Design review of a minibinder against a bacterial DUF721 domain-containing protein

The surface covered by the starting binder was a leucine-rich helical face of a bacterial DUF721 domain-containing protein, with lysines at its edges. The 91-residue minibinder laid its first two helices against it. All structures and outcomes here were computed, and none came from an assay.

Target sequence: MNWEPLEREQKQPKKLDALLDSLLHKLSGSSPQAITTIINKWDVIVGEKLSELTRPTHIKNKKLHIQANNAAIAQEIEWREAQILEATKSHLTHEQLYALKVTIKKI

Starting binder: SLLRLLARILRQHPGNVSIMIDVAMILAEYARQTGDLRAARRAKRLLRRAPALDDMPPGELRRRYDATLREVDAVIRQLRAEAEAAAHHHQ

Modelled complex:
């Protein structure tokens, strides 16, 4: 015997939500493959010296989060934001980064 | 509202064909569920304005475009048929 729920309220109600959720996830830029790629290419993206004094950690809200060893290094990263964003995006597909978020944390 | 959010997303990502296809599919599904023919026609205009369609590599993106266009056209046909049937019934 098959019991069925009240169907008048259930005409494929989740298809629209699923499509929207998929789009929003794509736009968030939190793909594990993207951050792994950035980590593996970090020395090429920012150069060998800066790569030893910084660490990319994650992507959130279309921003690349970077830990810098001190305030001077953080300022260097912020000076080069446009250049670093361009280089980062050249190594990614479909990622929608628009900014960097730099925090200071001694390594 | 959903329509305002989608418009903002398109403004923030101009010329992104993958996002344009996704938005068009969402508009088509919204139109199908609500009966909003204008939303379905907006989806079609969006797909026809997608830049560099002929430069789209064969594969997933082109298949998504074609499938989405077919769905948009189907929704437009359905909603036009429903509007015509409703107008005829009221005469």

At the start, binder L2, I9, I19, M25 and I26 covered much of the stripe formed by target L16, L19, L20, L23 and L27. Binder E29 and D22 made salt bridges to target K15 and K26, respectively. Every change was made in the binder, and each mutant was compared with the reference, meaning the best design up to that point.

When G15F, N16D and E29N were introduced into the starting design, predicted binding improved. Binder positions 15 and 16, in the loop after helix 1, had made no lasting contact. Now the aromatic ring of F15 lay against target I39, R55 and T57, and D16 met target H58. In helix 2, N29 gave up the salt bridge to target K15 and the contact with L16. The pose shifted, bringing binder P14 onto target I39 and giving binder P51 and L53 backbone hydrogen bonds to target K105 and Q67. The wider footprint probably outweighed the lost charge pair, and all three changes were carried forward.

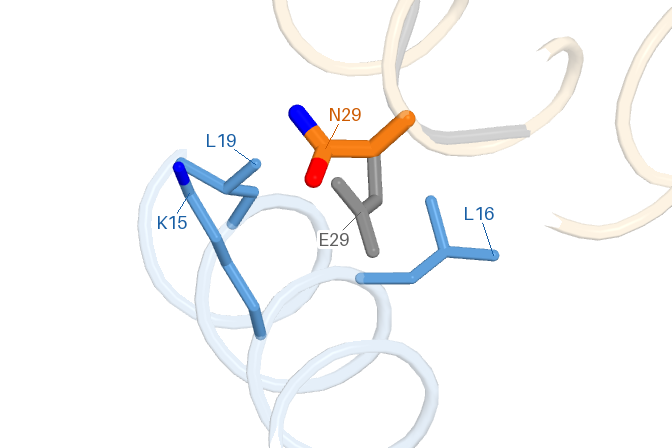
The E29N change, with the old side chain in gray, the new one in orange, and target K15, L16 and L19 in blue. These views use one predicted model apiece and draw its polar contacts as dashes; the text counts only contacts that most of the models share.

The binder bearing F15G, N29E and R64S was predicted to engage the target less tightly than the reference. The salt bridge to target K15 returned, and helix 4 shed a positive charge near target K26. However, the pose moved and the loop lost its hold on target I39, R55, T57 and H58. Better charge pairing apparently could not replace that packing.

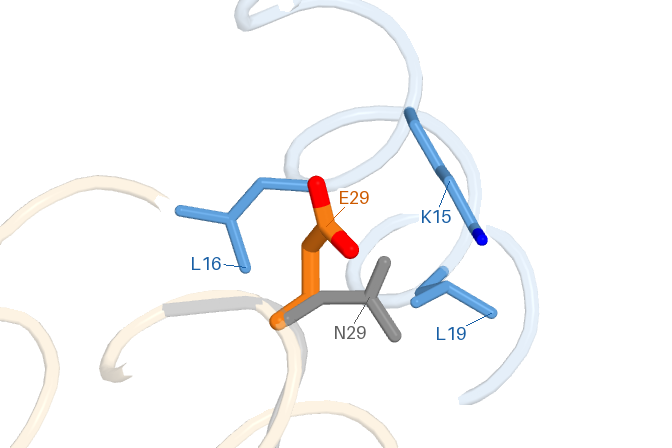
The N29E change beside target K15, L16 and L19.

Per the model, L5V with Y30N probably lowered affinity sharply. Binder L5 in helix 1 had only grazed target L20, as had Y30 in helix 2 with target L16, yet the mutant could not be placed reliably. Such light contacts hardly explain the loss. Both replacements are poorer helix formers, so the binder's fold may have suffered.

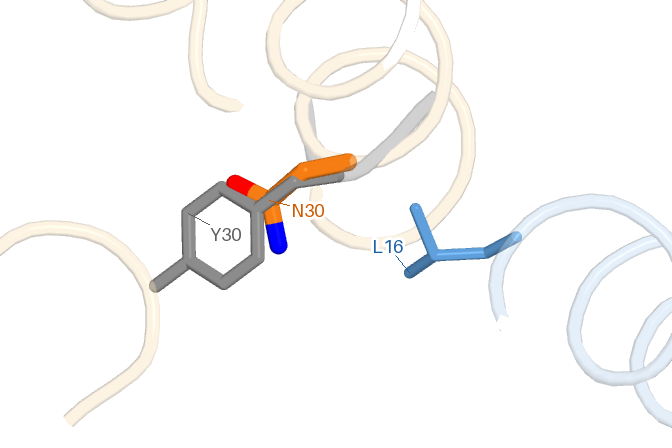
The Y30N change beside target L16.

Next came V23I, I26V and L53F, which gave a far looser predicted binder with no trustworthy pose. In helix 2, I26 had sat among target L16, L19, L20 and L23, while V23 brushed target L23. L53 in helix 3 had bonded to target Q67 through the backbone. Shortening the central isoleucine plausibly left a gap, though added bulk at the other positions could also have mattered.

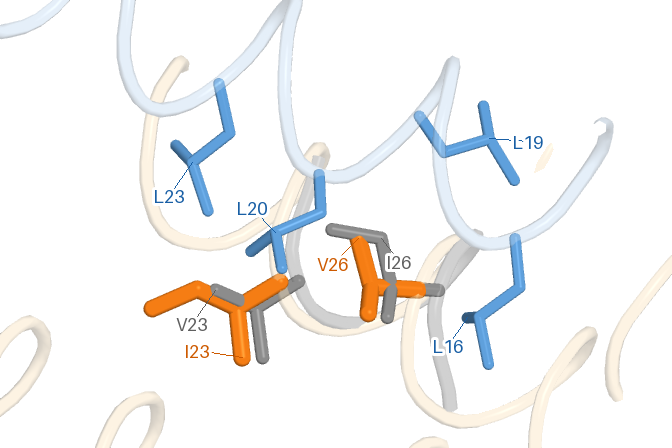
The I26V and V23I changes with target L16, L19, L20 and L23.

Taken together, Q12H, L53H and D55Y appeared to disfavor modelled binding strongly. Binder Q12, at the end of helix 1, had touched target P32 and made a backbone hydrogen bond to T36. Binder L53 had bonded to target Q67, and the loop residue D55 had paired with target K105. None of the replacements kept a stable contact, and in the shifted pose binder P14 and F15 left target I39.

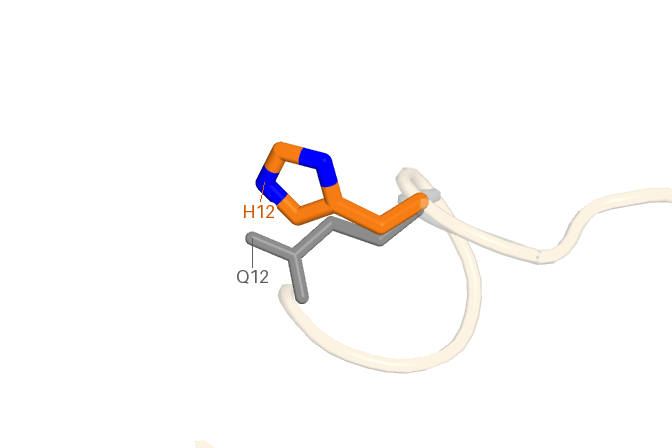
The Q12H change, with the old binder laid onto the new pose.

When D55E alone was introduced, predicted binding declined. The charge was unchanged, but the longer glutamate only skimmed target K105, where aspartate had formed a salt bridge. The backbone bond from binder P51 to that lysine also went. This suggested that the pairing depended on reach as well as charge.

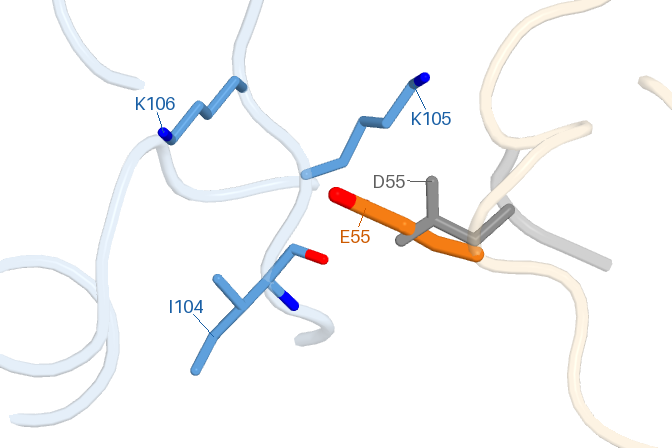
The D55E change near target I104, K105 and K106.

The mutant carrying Q12D and I26Y was computed to hold the target far less tightly, and no dependable pose emerged. A large, polar-tipped tyrosine may not have fitted where binder I26 had nestled among the target leucines. Aspartate also put a charge where binder Q12 had met target P32 and T36, so the cause could not be assigned.

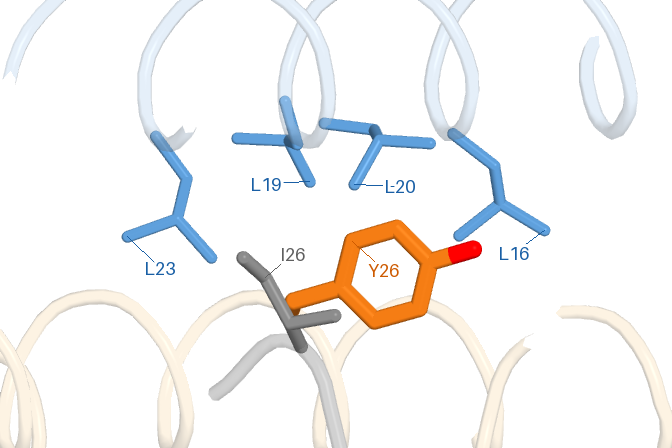
The I26Y change with target L16, L19, L20 and L23.

According to the model, F15G, N29E and P51D probably reduced affinity. Binder E29 regained its salt bridge to target K15, but G15 had no side chain to replace the ring, and D51 in helix 3 lost the backbone bond to target K105. The pose shifted, and binder P14, D16 and I19 also lost contacts. Again, restoring the salt bridge did not seem to compensate.

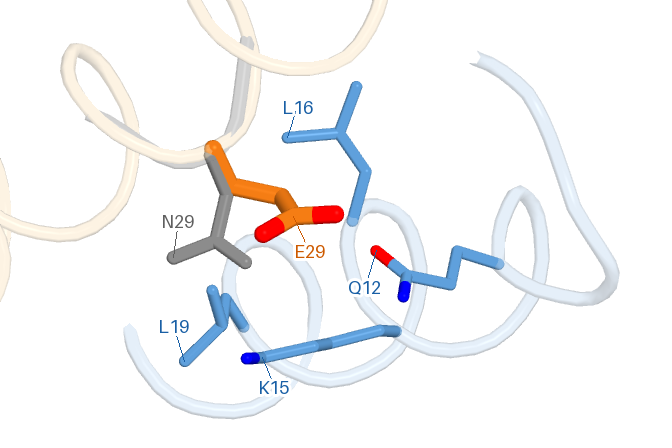
The N29E change with target Q12, K15, L16 and L19.

The single change L2M was evaluated next, and it produced a much looser predicted binder. Near the start of helix 1, leucine had spanned target L16 and L20, whereas methionine reached only L16. A flexible side chain that gained nothing in return may have covered this end of the stripe poorly, although the contacts only partly explain so large a drop.

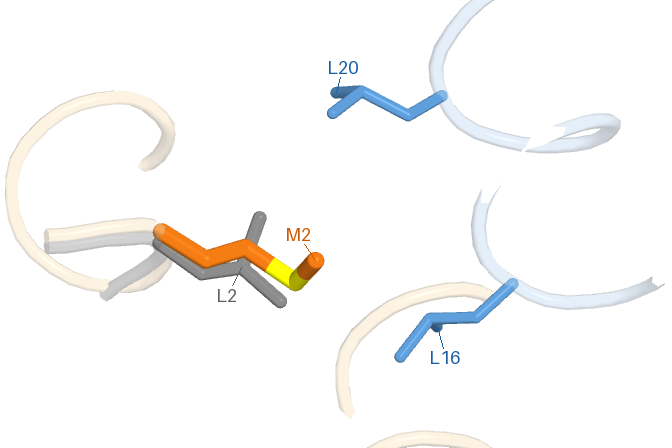
The L2M change beside target L16 and L20.

As a pair, L2K and I19V appeared to favor binding in the model. The lysine kept contact with target L16 and L20 and added a salt bridge to D17. Its hydrocarbon stem and charged tip seemed suited to this border between nonpolar and acidic surface. In helix 2, the smaller V19 left target L23 and only grazed L27, while binder I9 and D22 closed onto target L23 and binder L5 onto target L20. Neither change was tested alone, and both entered the reference.

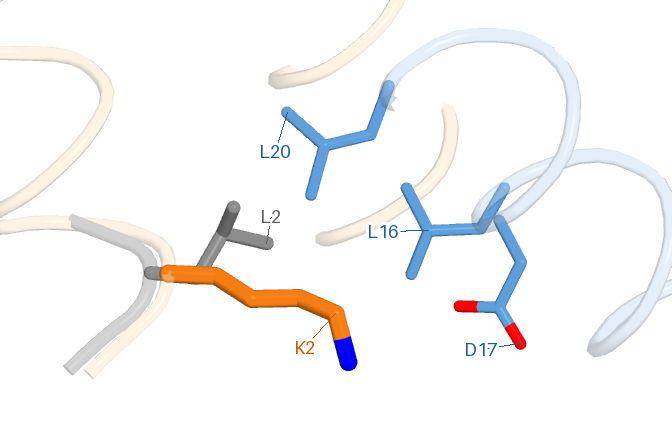
The L2K change with target L16, D17 and L20.

When L6I and A52L were added to this new reference, predicted binding fell steeply. In helix 1, I6 lost leucine's light contact with target L20 and L23. In helix 3, where alanine had skimmed target R55 and K105, L52 pressed against target Q67 and K105 and made a backbone bond to the latter. Meanwhile binder L53 lost its bond to target Q67, and binder K2 left target L16. The added bulk may have displaced more useful contacts.

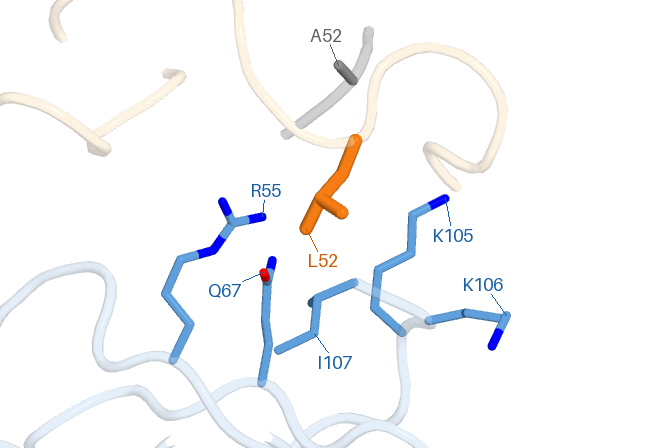
The A52L change among target R55, Q67, K105, K106 and I107.

The binder with F15Q and D22E was predicted to engage far more weakly and had no reliable placement. Glutamine replaced the ring that had covered target I39, R55 and T57 with a polar group. Glutamate lengthened the helix 2 residue that had touched target L23 and paired with K26. Losing the ring would fit the earlier glycine mutants, but D22E may have contributed.

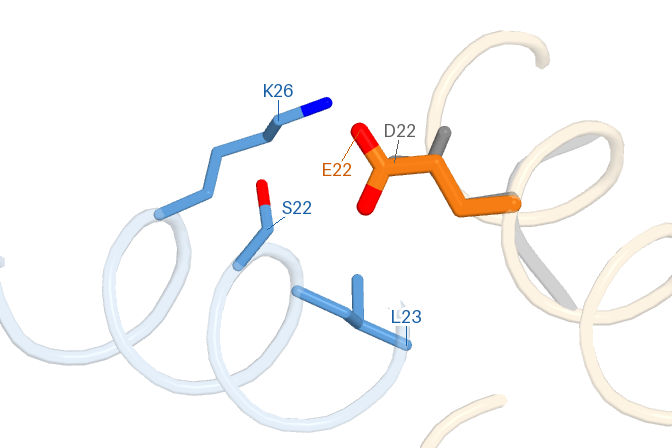
The D22E change laid onto the earlier pose, with target S22, L23 and K26.

The model indicated that L6A with Y30L probably lowered affinity. Binder L30 still rested on target L16, as the tyrosine had, while A6 no longer reached target L20 or L23. The visible loss was small, so binder L6 may also have supported the packing of its own helix.

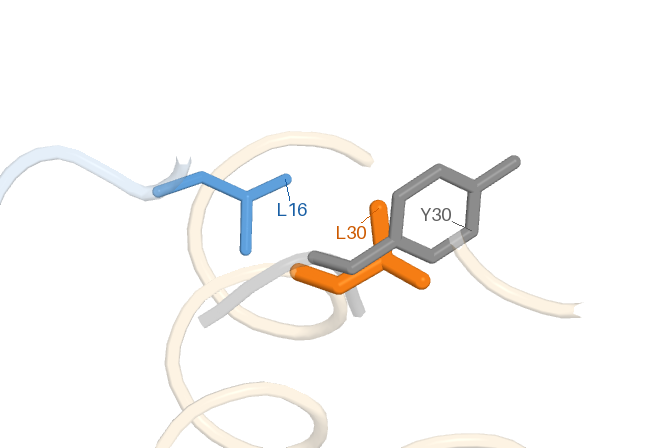
The Y30L change beside target L16.

The next mutant combined R32V and A52G and was a far looser binder in the prediction. Position 32 in helix 2 had no persistent target contact before or after. G52 lost alanine's slight contact with target R55 and K105, and neighboring L53 lost its bond to target Q67. Glycine and valine both favor helices less than the residues they replaced, so a less stable backbone was a possible cause.

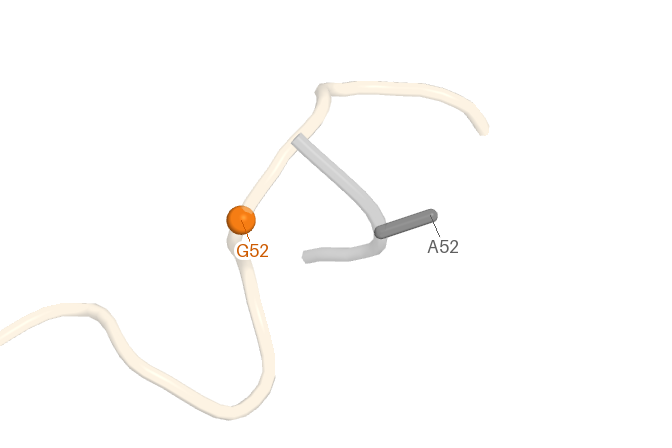
The A52G change, with the old binder laid onto the new pose.

In combination, L5G, F15Y and Q33W appeared to disfavor predicted binding. In helix 2, W33 extended glutamine's contact with target L16 to K11, Q12 and K15, and binder Y15 kept the partners of phenylalanine. However, G5 lost target L20 and L24, and binder K2 slipped off target L16. Stripping a leucine from helix 1 probably cost more than the new contacts supplied.

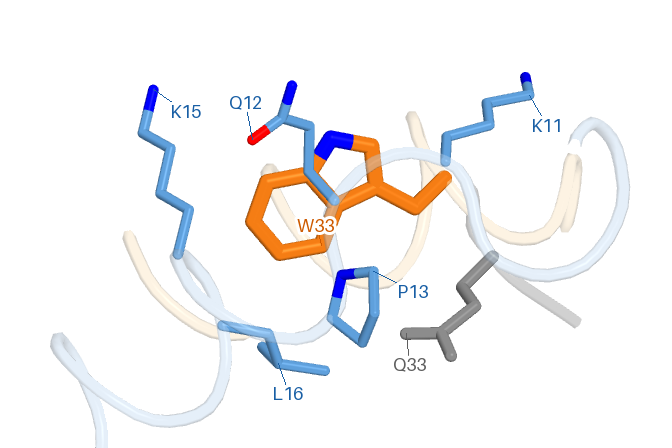
The Q33W change with target K11, Q12, P13, K15 and L16.

When P51A was introduced, computed binding improved, and the change was kept. Proline had made a backbone hydrogen bond to target K105, while alanine had no lasting target contact, so the contacts do not explain the gain. Alanine may simply have suited helix 3 better, since proline restricts the backbone and lacks an amide hydrogen.

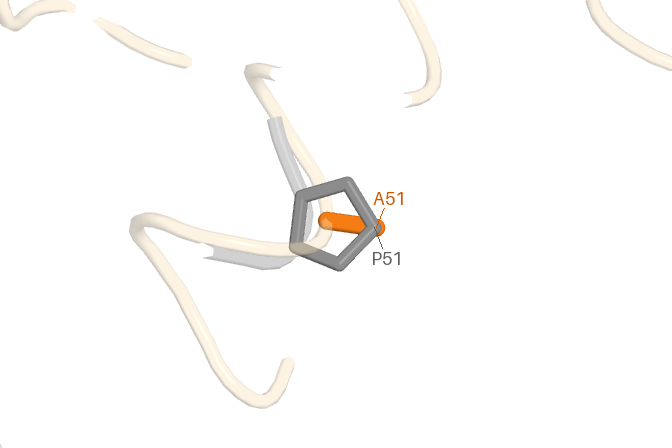
The P51A change in close-up.

The binder bearing R11S, F15Y and R64Y was expected to engage the target about as tightly as the reference, and it was not adopted. S11 in helix 1 brushed target T36 as arginine had, and Y15 again covered target I39, R55 and T57. Y64 removed the like charge near target K26, which gained a hydrogen bond from binder S18, without a net benefit. Either aromatic ring seemed acceptable in the loop.

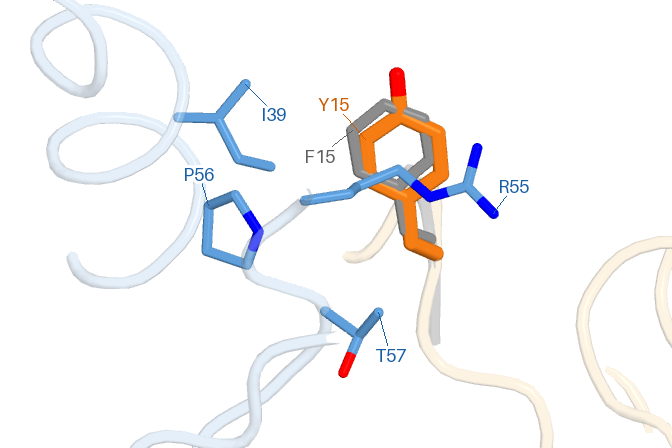
The F15Y change with target I39, R55, P56 and T57.

Per the model, Q12Y, D22E and I26A probably cut affinity greatly. Binder Y12 settled on target P32, which glutamine had only grazed, and E22 kept both the contact with target L23 and the salt bridge to K26. A26, however, lost target L20 and L23 and only skimmed L16 and L19. A hollow at the center of the interface was the likeliest cause, despite new contacts elsewhere, including a salt bridge from binder E82 to target R8.

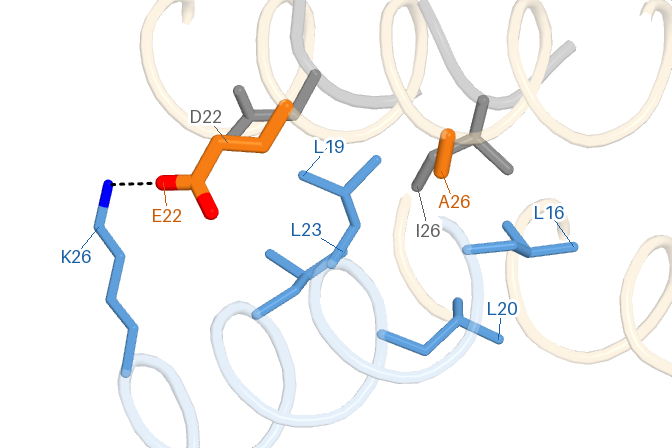
The I26A and D22E changes with target L16, L19, L20, L23 and K26.

Q12K and F15G were evaluated together, and the result was a much looser predicted binder. Binder K12 retained only a faint contact with target P32, losing I35 and T36, and G15 lost all the ring's contacts. The pose shifted, releasing target I39, H58 and Q67 from binder P14, D16 and L53. This resembled the other mutants that removed the ring.

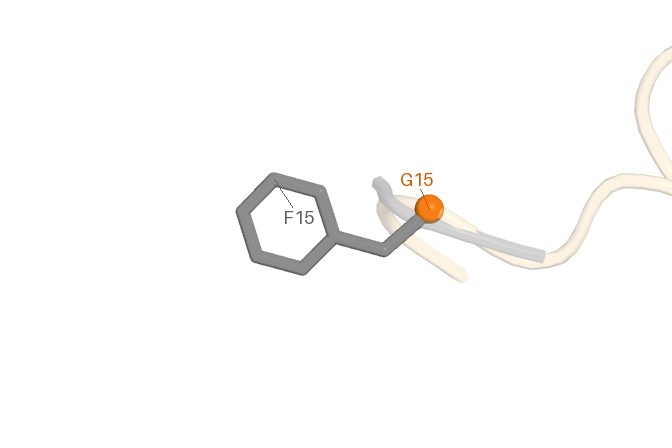
The F15G change, with the old binder laid onto the new pose.

The best design overall was the reference established by P51A. It carried L2K, G15F, N16D, I19V, E29N and P51A, had a confidently modelled interface, and was predicted to bind far better than the start.

Final binder: SKLRLLARILRQHPFDVSVMIDVAMILANYARQTGDLRAARRAKRLLRRAAALDDMPPGELRRRYDATLREVDAVIRQLRAEAEAAAHHHQ

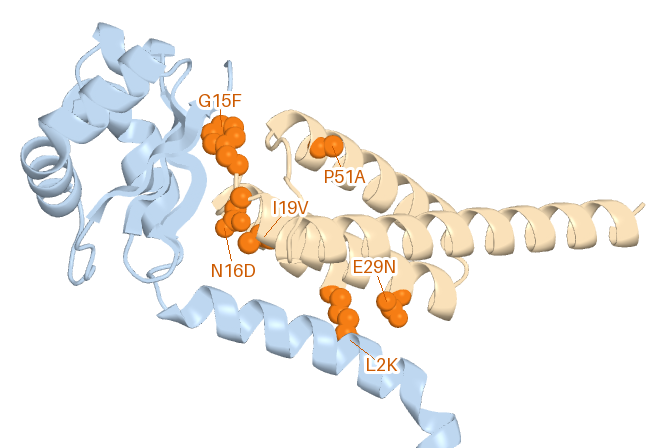
The final complex, with the target in pale blue, the binder in pale orange, and side chains that differ from the start as orange spheres.

The predictions favored a binder that covered the target's leucine stripe and also reached its strands. On the stripe, that meant nonpolar side chains at binder L5, I9, V19, M25 and especially I26, where every mutant with a smaller or larger residue fared far worse, though always alongside other changes. Toward the strands, they favored phenylalanine or tyrosine at binder position 15 against target I39, R55 and T57, flanked by binder P14 and D16.

At the edges, the favored design paired binder K2 with target D17, binder D22 with target K26, and binder D55 with target K105, where aspartate did better than glutamate. Helix 3 did best with alanines at 51 and 52 and the backbone bond from L53 to target Q67 intact. The predictions argued against methionine at binder position 2, trimming binder L5 or L6, placing poor helix formers in the helices, and giving up the aromatic loop contact, even with the salt bridge to target K15 restored.